The target is ribonuclease P/MRP protein subunit POP5 from Dothideomycetes.

Target sequence: MVRLKHRYLLVNILYPSNGSVLVHAQDEEVNNFLRIHAPSPPKFDERSLVMLIRNSVSEMFGDYGVGKVSGSLKVVYFSAATSSAIIRVSREHVRLVWAALTFVTHLPKAFGTPCVIHVVRNSGTIRLAESEAIKRARDLVRRARASNQRDGLEQVLKNAVQAEERESATMSVDEELTSGDE

Starting minibinder: HLDYIAISGNGYNIYLIPKSQADELVRELEKDGYTVYVEKPPEGMEDYSAIQAIDKNGNPLYLDEYLKRKEQ

This is the structural model for those sequences.
């Protein structure tokens, strides 16, 4: 089988519309990143993604297109936590699948969520696709951890400001007793 | 003490829980009426379990609040 070759598409499923939370200026880049790279909903899995792709191929290219890709199309990796997947398809038909991925605007009807599927990397080996997936997963988790720690710090600072305001109000009462030089 | 990472958005929360602590957490959540989904961890993070839970009313798990209630 020397000439039967596959391509491996590493993809991120992005959810731009769920990021309606206001972003602080100093954390704008991290908040936008985490907002867009939100986790995928429960019950959305590899099978759901395969069907989503097949339906998109059918819509764009008809039953003929589905027939072309069906023999080689497989989701070989999916993580709901990072909304990342690795999609295998024959080299001959990778362009059909790539176009179909770009055409997707929503998760399946049961979920209904608007989404964008971004092809991050087109690799000749699963090893290269997995290496990139690992790098990206580590980065996303690092940002999520930092965001969680920052939210905790913001609450501590907010509590300290409220305590200072109460102290200032108390000291203002004491200052009324200092009459002028009359 | 439970060291976890929360990944949130789109109305869902996924918690990366150290694998050594995940089974006990899942059992406690199920006992308290949650439907728990144990999902594949991100590539390269096999020391964790990816956990998503939904209560009987369809609300996602807020793990920090849950843990505070268990401490009483």

None of these binders has been made or tested; every structure and binding effect is a prediction.

Problem: What is the expected affinity change for the binder's Y37->W variant?

Solution: None to speak of. Y37, on the binder's third strand, lies against the target's P42 and K43, and tryptophan reaches the same residues. Either aromatic side chain can cover a proline ring and the hydrocarbon stretch of a lysine, and the larger one finds no new partner. The starting design remains the template, the best design so far and the base for the next edit.

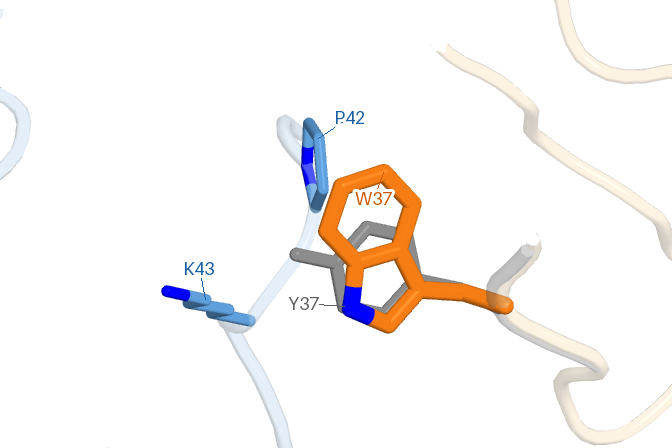
Y37->W beside target P42 and K43, with the old side chain in gray, the new one in orange and target residues in blue. Dashes in these pictures mark polar contacts in a single prediction; the discussion ignores those that don't recur across predictions.

Problem: Would M45->N be a predicted step backward for this binder?

Solution: Yes, a large one. M45 extends from a binder loop to V141 on a target helix. With asparagine there, the binder can no longer be placed reliably on the target, so there are no new contacts to inspect. A short polar amide is probably a poor substitute for a long, oily side chain next to valine. The template keeps M45.

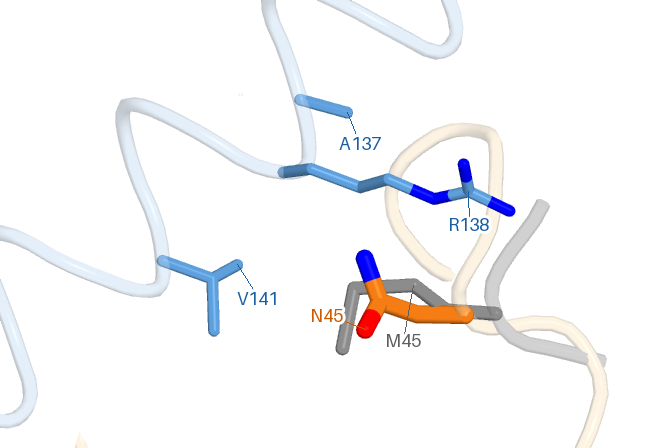
M45->N laid onto the earlier design's pose, with target A137, R138 and V141.

Problem: Is N10->W predicted to be deleterious to binding of the target?

Solution: Yes, deleterious. The binder's loop residue N10 only grazes target Y15, N18, A38, P39 and T113, whereas tryptophan settles against N18 and T113. Elsewhere, binder I54 gains contact with target P42, but binder K40 loses target Y77. The bulky ring may be shifting the binder at a cost that outweighs the added packing. N10 stays.

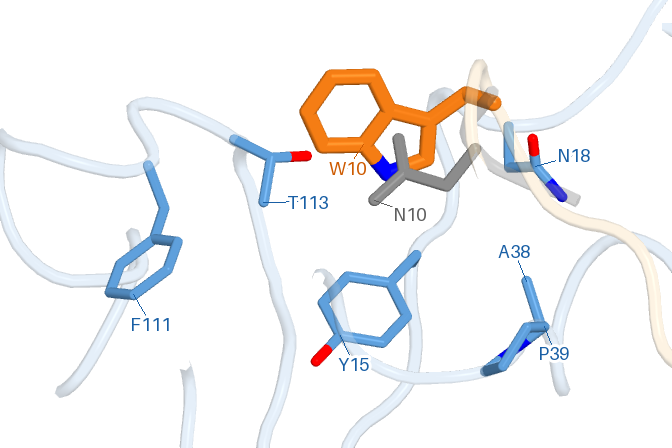
N10->W among target Y15, N18, A38, P39, F111 and T113.

Problem: In a word or two, what is the modelled binding consequence of the I7->A variant?

Solution: Steep decline. From the binder's first strand, I7 fits against target P39, A81 and L140, all nonpolar. The alanine variant has no dependable binding pose. A lone methyl group likely leaves a gap where the branched side chain bridged the target's loops and a neighboring helix. The template retains I7.

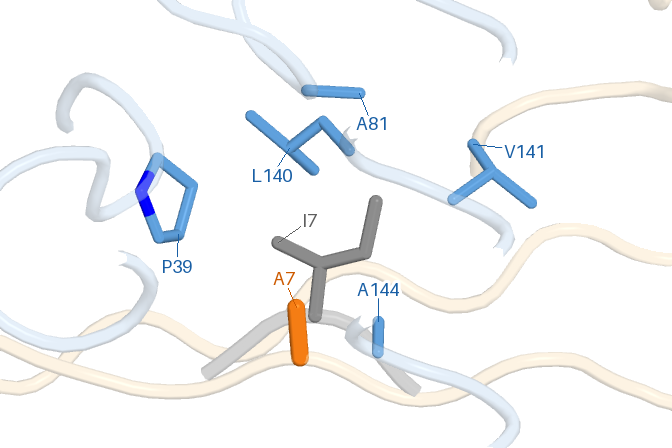
I7->A laid onto the earlier design's pose, with target P39, A81, L140, V141 and A144.

Problem: Classify the predicted effect of Q52->M on binding as increased, decreased, or unchanged.

Solution: Decreased, and sharply. Q52, on the binder's fourth strand, rests against target P42, and with methionine the modelled complex becomes too uncertain to read. That contact alone does not explain the drop, since methionine should suit a proline. Perhaps the glutamine amide matters, as it offers hydrogen bonding that methionine cannot match. The edit is dropped.

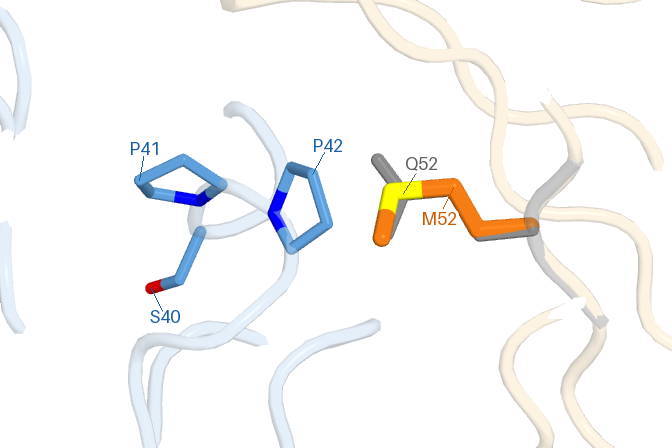
Q52->M laid onto the earlier design's pose, with target S40, P41 and P42.

Problem: What affinity change is expected from N59->K?

Solution: An increase. Neither asparagine nor lysine in this binder loop makes lasting contact with the target. The edit adds a positive charge, and nearby binder I54 now meets target P42. An indirect adjustment is possible, but the same contact appeared with N10->W, which fared worse, so the contacts leave this gain largely unexplained. The K59 variant becomes the template.

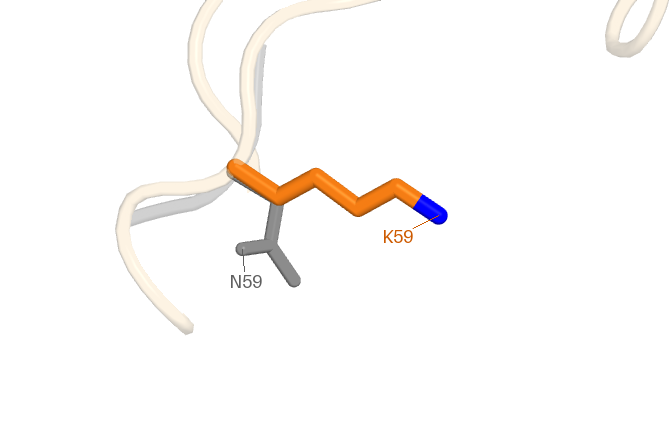
N59->K, with no target residue close enough to be drawn.

Problem: Would E43->L be a step backward for predicted binding?

Solution: No, a large step forward. The binder's loop residue E43 touches target Y77 and I134 and forms a backbone hydrogen bond to Y77, but its negative charge sits close to that of target E130. Leucine preserves the hydrogen bond and the packing, and also leans against E130.

The likely benefit is twofold: the repulsion disappears, and a nonpolar side chain suits the aromatic ring and isoleucine beside it. Binder L16 loses touch with target V141, apparently an affordable loss. L43 joins K59 in the template.

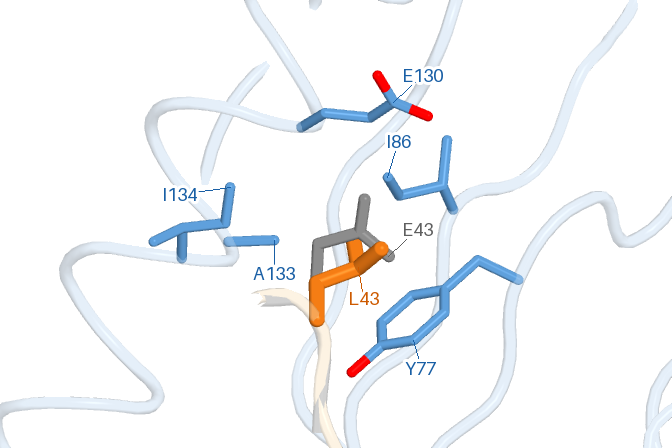
E43->L with target Y77, I86, E130, A133 and I134.

Problem: Is I54->L expected to be deleterious to binding?

Solution: No, it is about neutral. In the template, I54 on the binder's fourth strand sits against target P42, which leucine only brushes. Loosening this contact costs little, suggesting that it is a minor one and casting more doubt on it as the reason K59 helped. The template keeps I54.

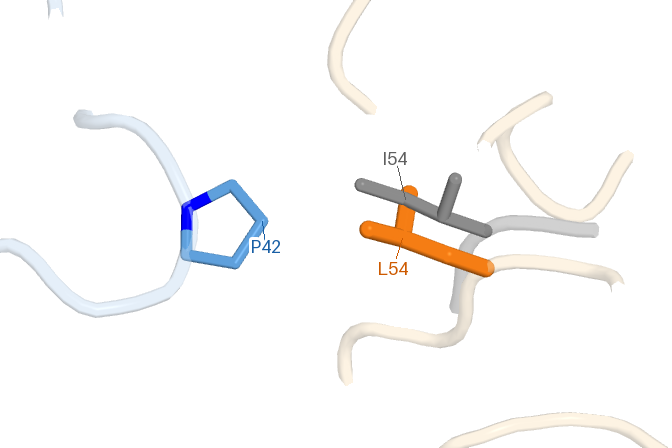
I54->L beside target P42.

Problem: What is the predicted binding consequence of A6->L?

Solution: None. By now A6, on the binder's first strand, forms a backbone hydrogen bond to target N148, and leucine does the same. That bond needs no particular side chain, and the extra carbons pick up no target contact. A6 stays.

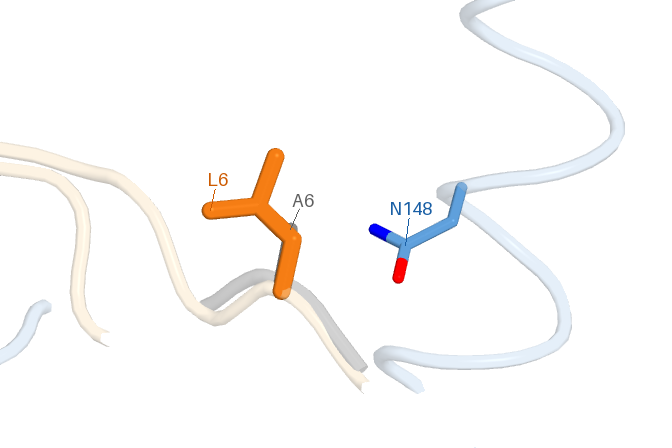
A6->L beside target N148.

Problem: Does G9->A leave computed binding increased, decreased, or unchanged?

Solution: Decreased. G9, also on the binder's first strand, just skims target A38 and P39. Alanine's methyl group presses against A38, while binder A6 loses its hydrogen bond to target N148 and binder N10 loses the contact it now has with target Y15. The fit seems so close that even a methyl nudges the strand away from its other partners. The template keeps glycine.

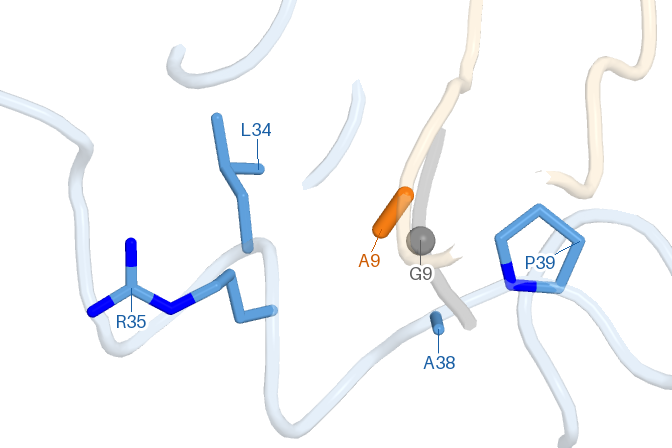
G9->A with target L34, R35, A38 and P39.

Problem: What is the expected affinity change for the D23->E variant?

Solution: Essentially none. D23 is on the binder's first helix, and neither it nor glutamate engages the target consistently. The edit keeps the negative charge and adds only a methylene group, so the interface has little reason to respond. The template is unchanged.

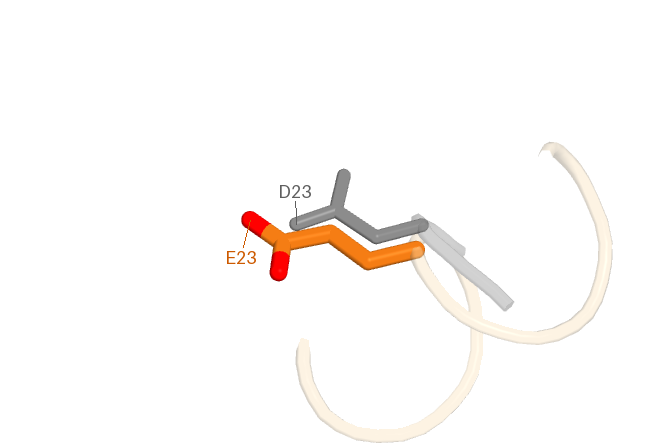
D23->E, with no target residue near enough to appear.

Problem: Would Y66->W set predicted binding back?

Solution: No, it is more like standing still. Y66 belongs to the binder's second helix and has no persistent partner on the target. Tryptophan finds none either, so its larger ring presumably has nothing to contribute to the interface. Y66 stays.

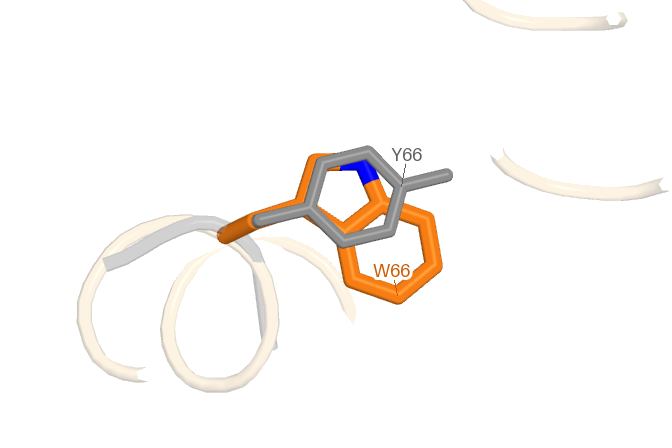
Y66->W, with no target residue in range to draw.

Problem: Is D3->T deleterious to modelled binding?

Solution: No, it is roughly neutral. D3, in a loop near the binder's N-terminus, forms a salt bridge with target R145. Uncharged threonine gives this up and makes no stable contact in its place. Salt bridges exposed to water often contribute little, because water solvates the separated charges well, and that may be the case here. With nothing gained, the template keeps D3.

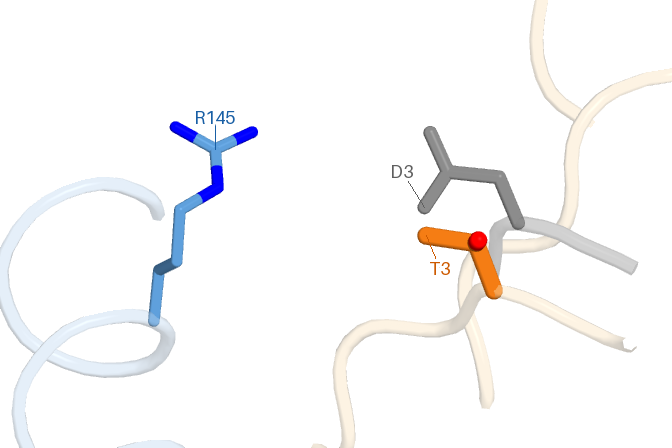
D3->T beside target R145.

Problem: Describe the predicted binding consequence of L43->I.

Solution: Negligible. Like leucine, isoleucine in this binder loop makes the backbone hydrogen bond to target Y77 and nestles against Y77, E130 and I134. It also reaches target A133, and binder L16 regains target V141, without a clear benefit. The tie suggests that the earlier gain came from exchanging an acid for a nonpolar side chain of about this size, with the branching mattering little. L43 stays.

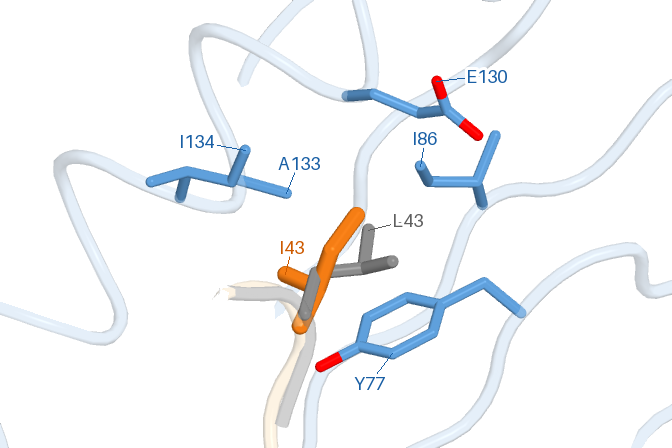
L43->I with target Y77, I86, E130, A133 and I134.

Problem: Classify the predicted effect of I14->A on binding as increased, decreased, or unchanged.

Solution: Increased. I14, on the binder's second strand, contacts target P39, A80 and A81. Alanine keeps P39 and A81 but gives up A80, and the binder's own P42 also lets go of target A81. Lost contacts do not by themselves explain a gain. Isoleucine may be a little bulky for this spot, with alanine letting the binder's sheet seat more comfortably. A14 enters the template.

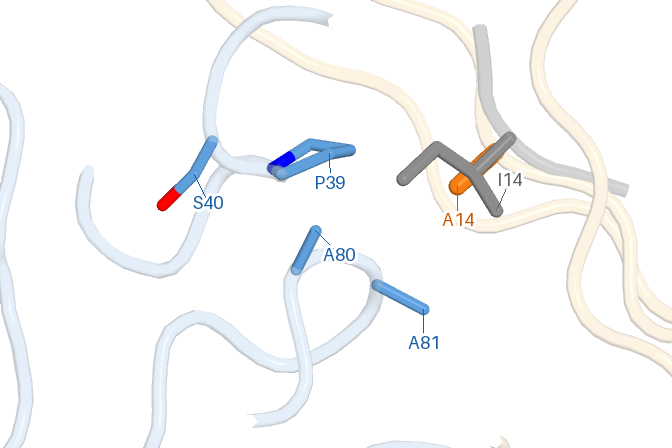
I14->A with target P39, S40, A80 and A81.

The best design overall carries I14->A + E43->L + N59->K. It is predicted to bind far better than the starting design, and its interface is modelled with confidence.

Final minibinder: HLDYIAISGNGYNAYLIPKSQADELVRELEKDGYTVYVEKPPLGMEDYSAIQAIDKNGKPLYLDEYLKRKEQ

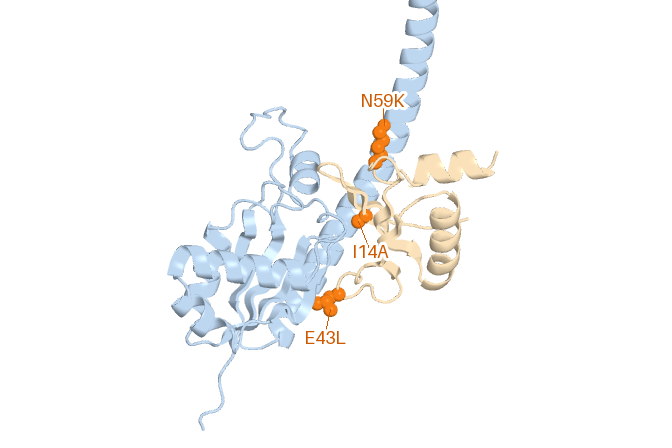
The final complex, with the target in pale blue, the binder in pale orange and the side chains that differ from the start as orange spheres.

For this target, the predictions favor nonpolar side chains sized to their sites. The binder's I7 covers target P39 and A81, and M45 covers target V141 alongside I5. Alanine at 7 and asparagine at 45 are both heavily penalized. Binder position 43 does best with leucine or isoleucine against target Y77 and I134, and an acid there, next to target E130, is something to avoid.

Around the target's P41 and P42, the predictions support an aromatic residue at binder position 37, either tyrosine or tryptophan, with Y12 also contributing contacts. They strongly prefer glutamine to methionine at 52. In the final model Q52 hydrogen bonds to the backbone of target S40, which may be why. Binder Y48 adds a hydrogen bond to target R145, though no variant tests its value.

Near the target's A38 and P39, less bulk is favored: glycine over alanine at binder position 9, asparagine over tryptophan at 10, and alanine over isoleucine at 14. Lysine is preferred at 59 for reasons the contacts leave open. The edits tried at 3, 6, 23, 54 and 66 make little predicted difference, so the models point to close nonpolar fit, room for the target's loops and freedom from like-charge repulsion as the priorities.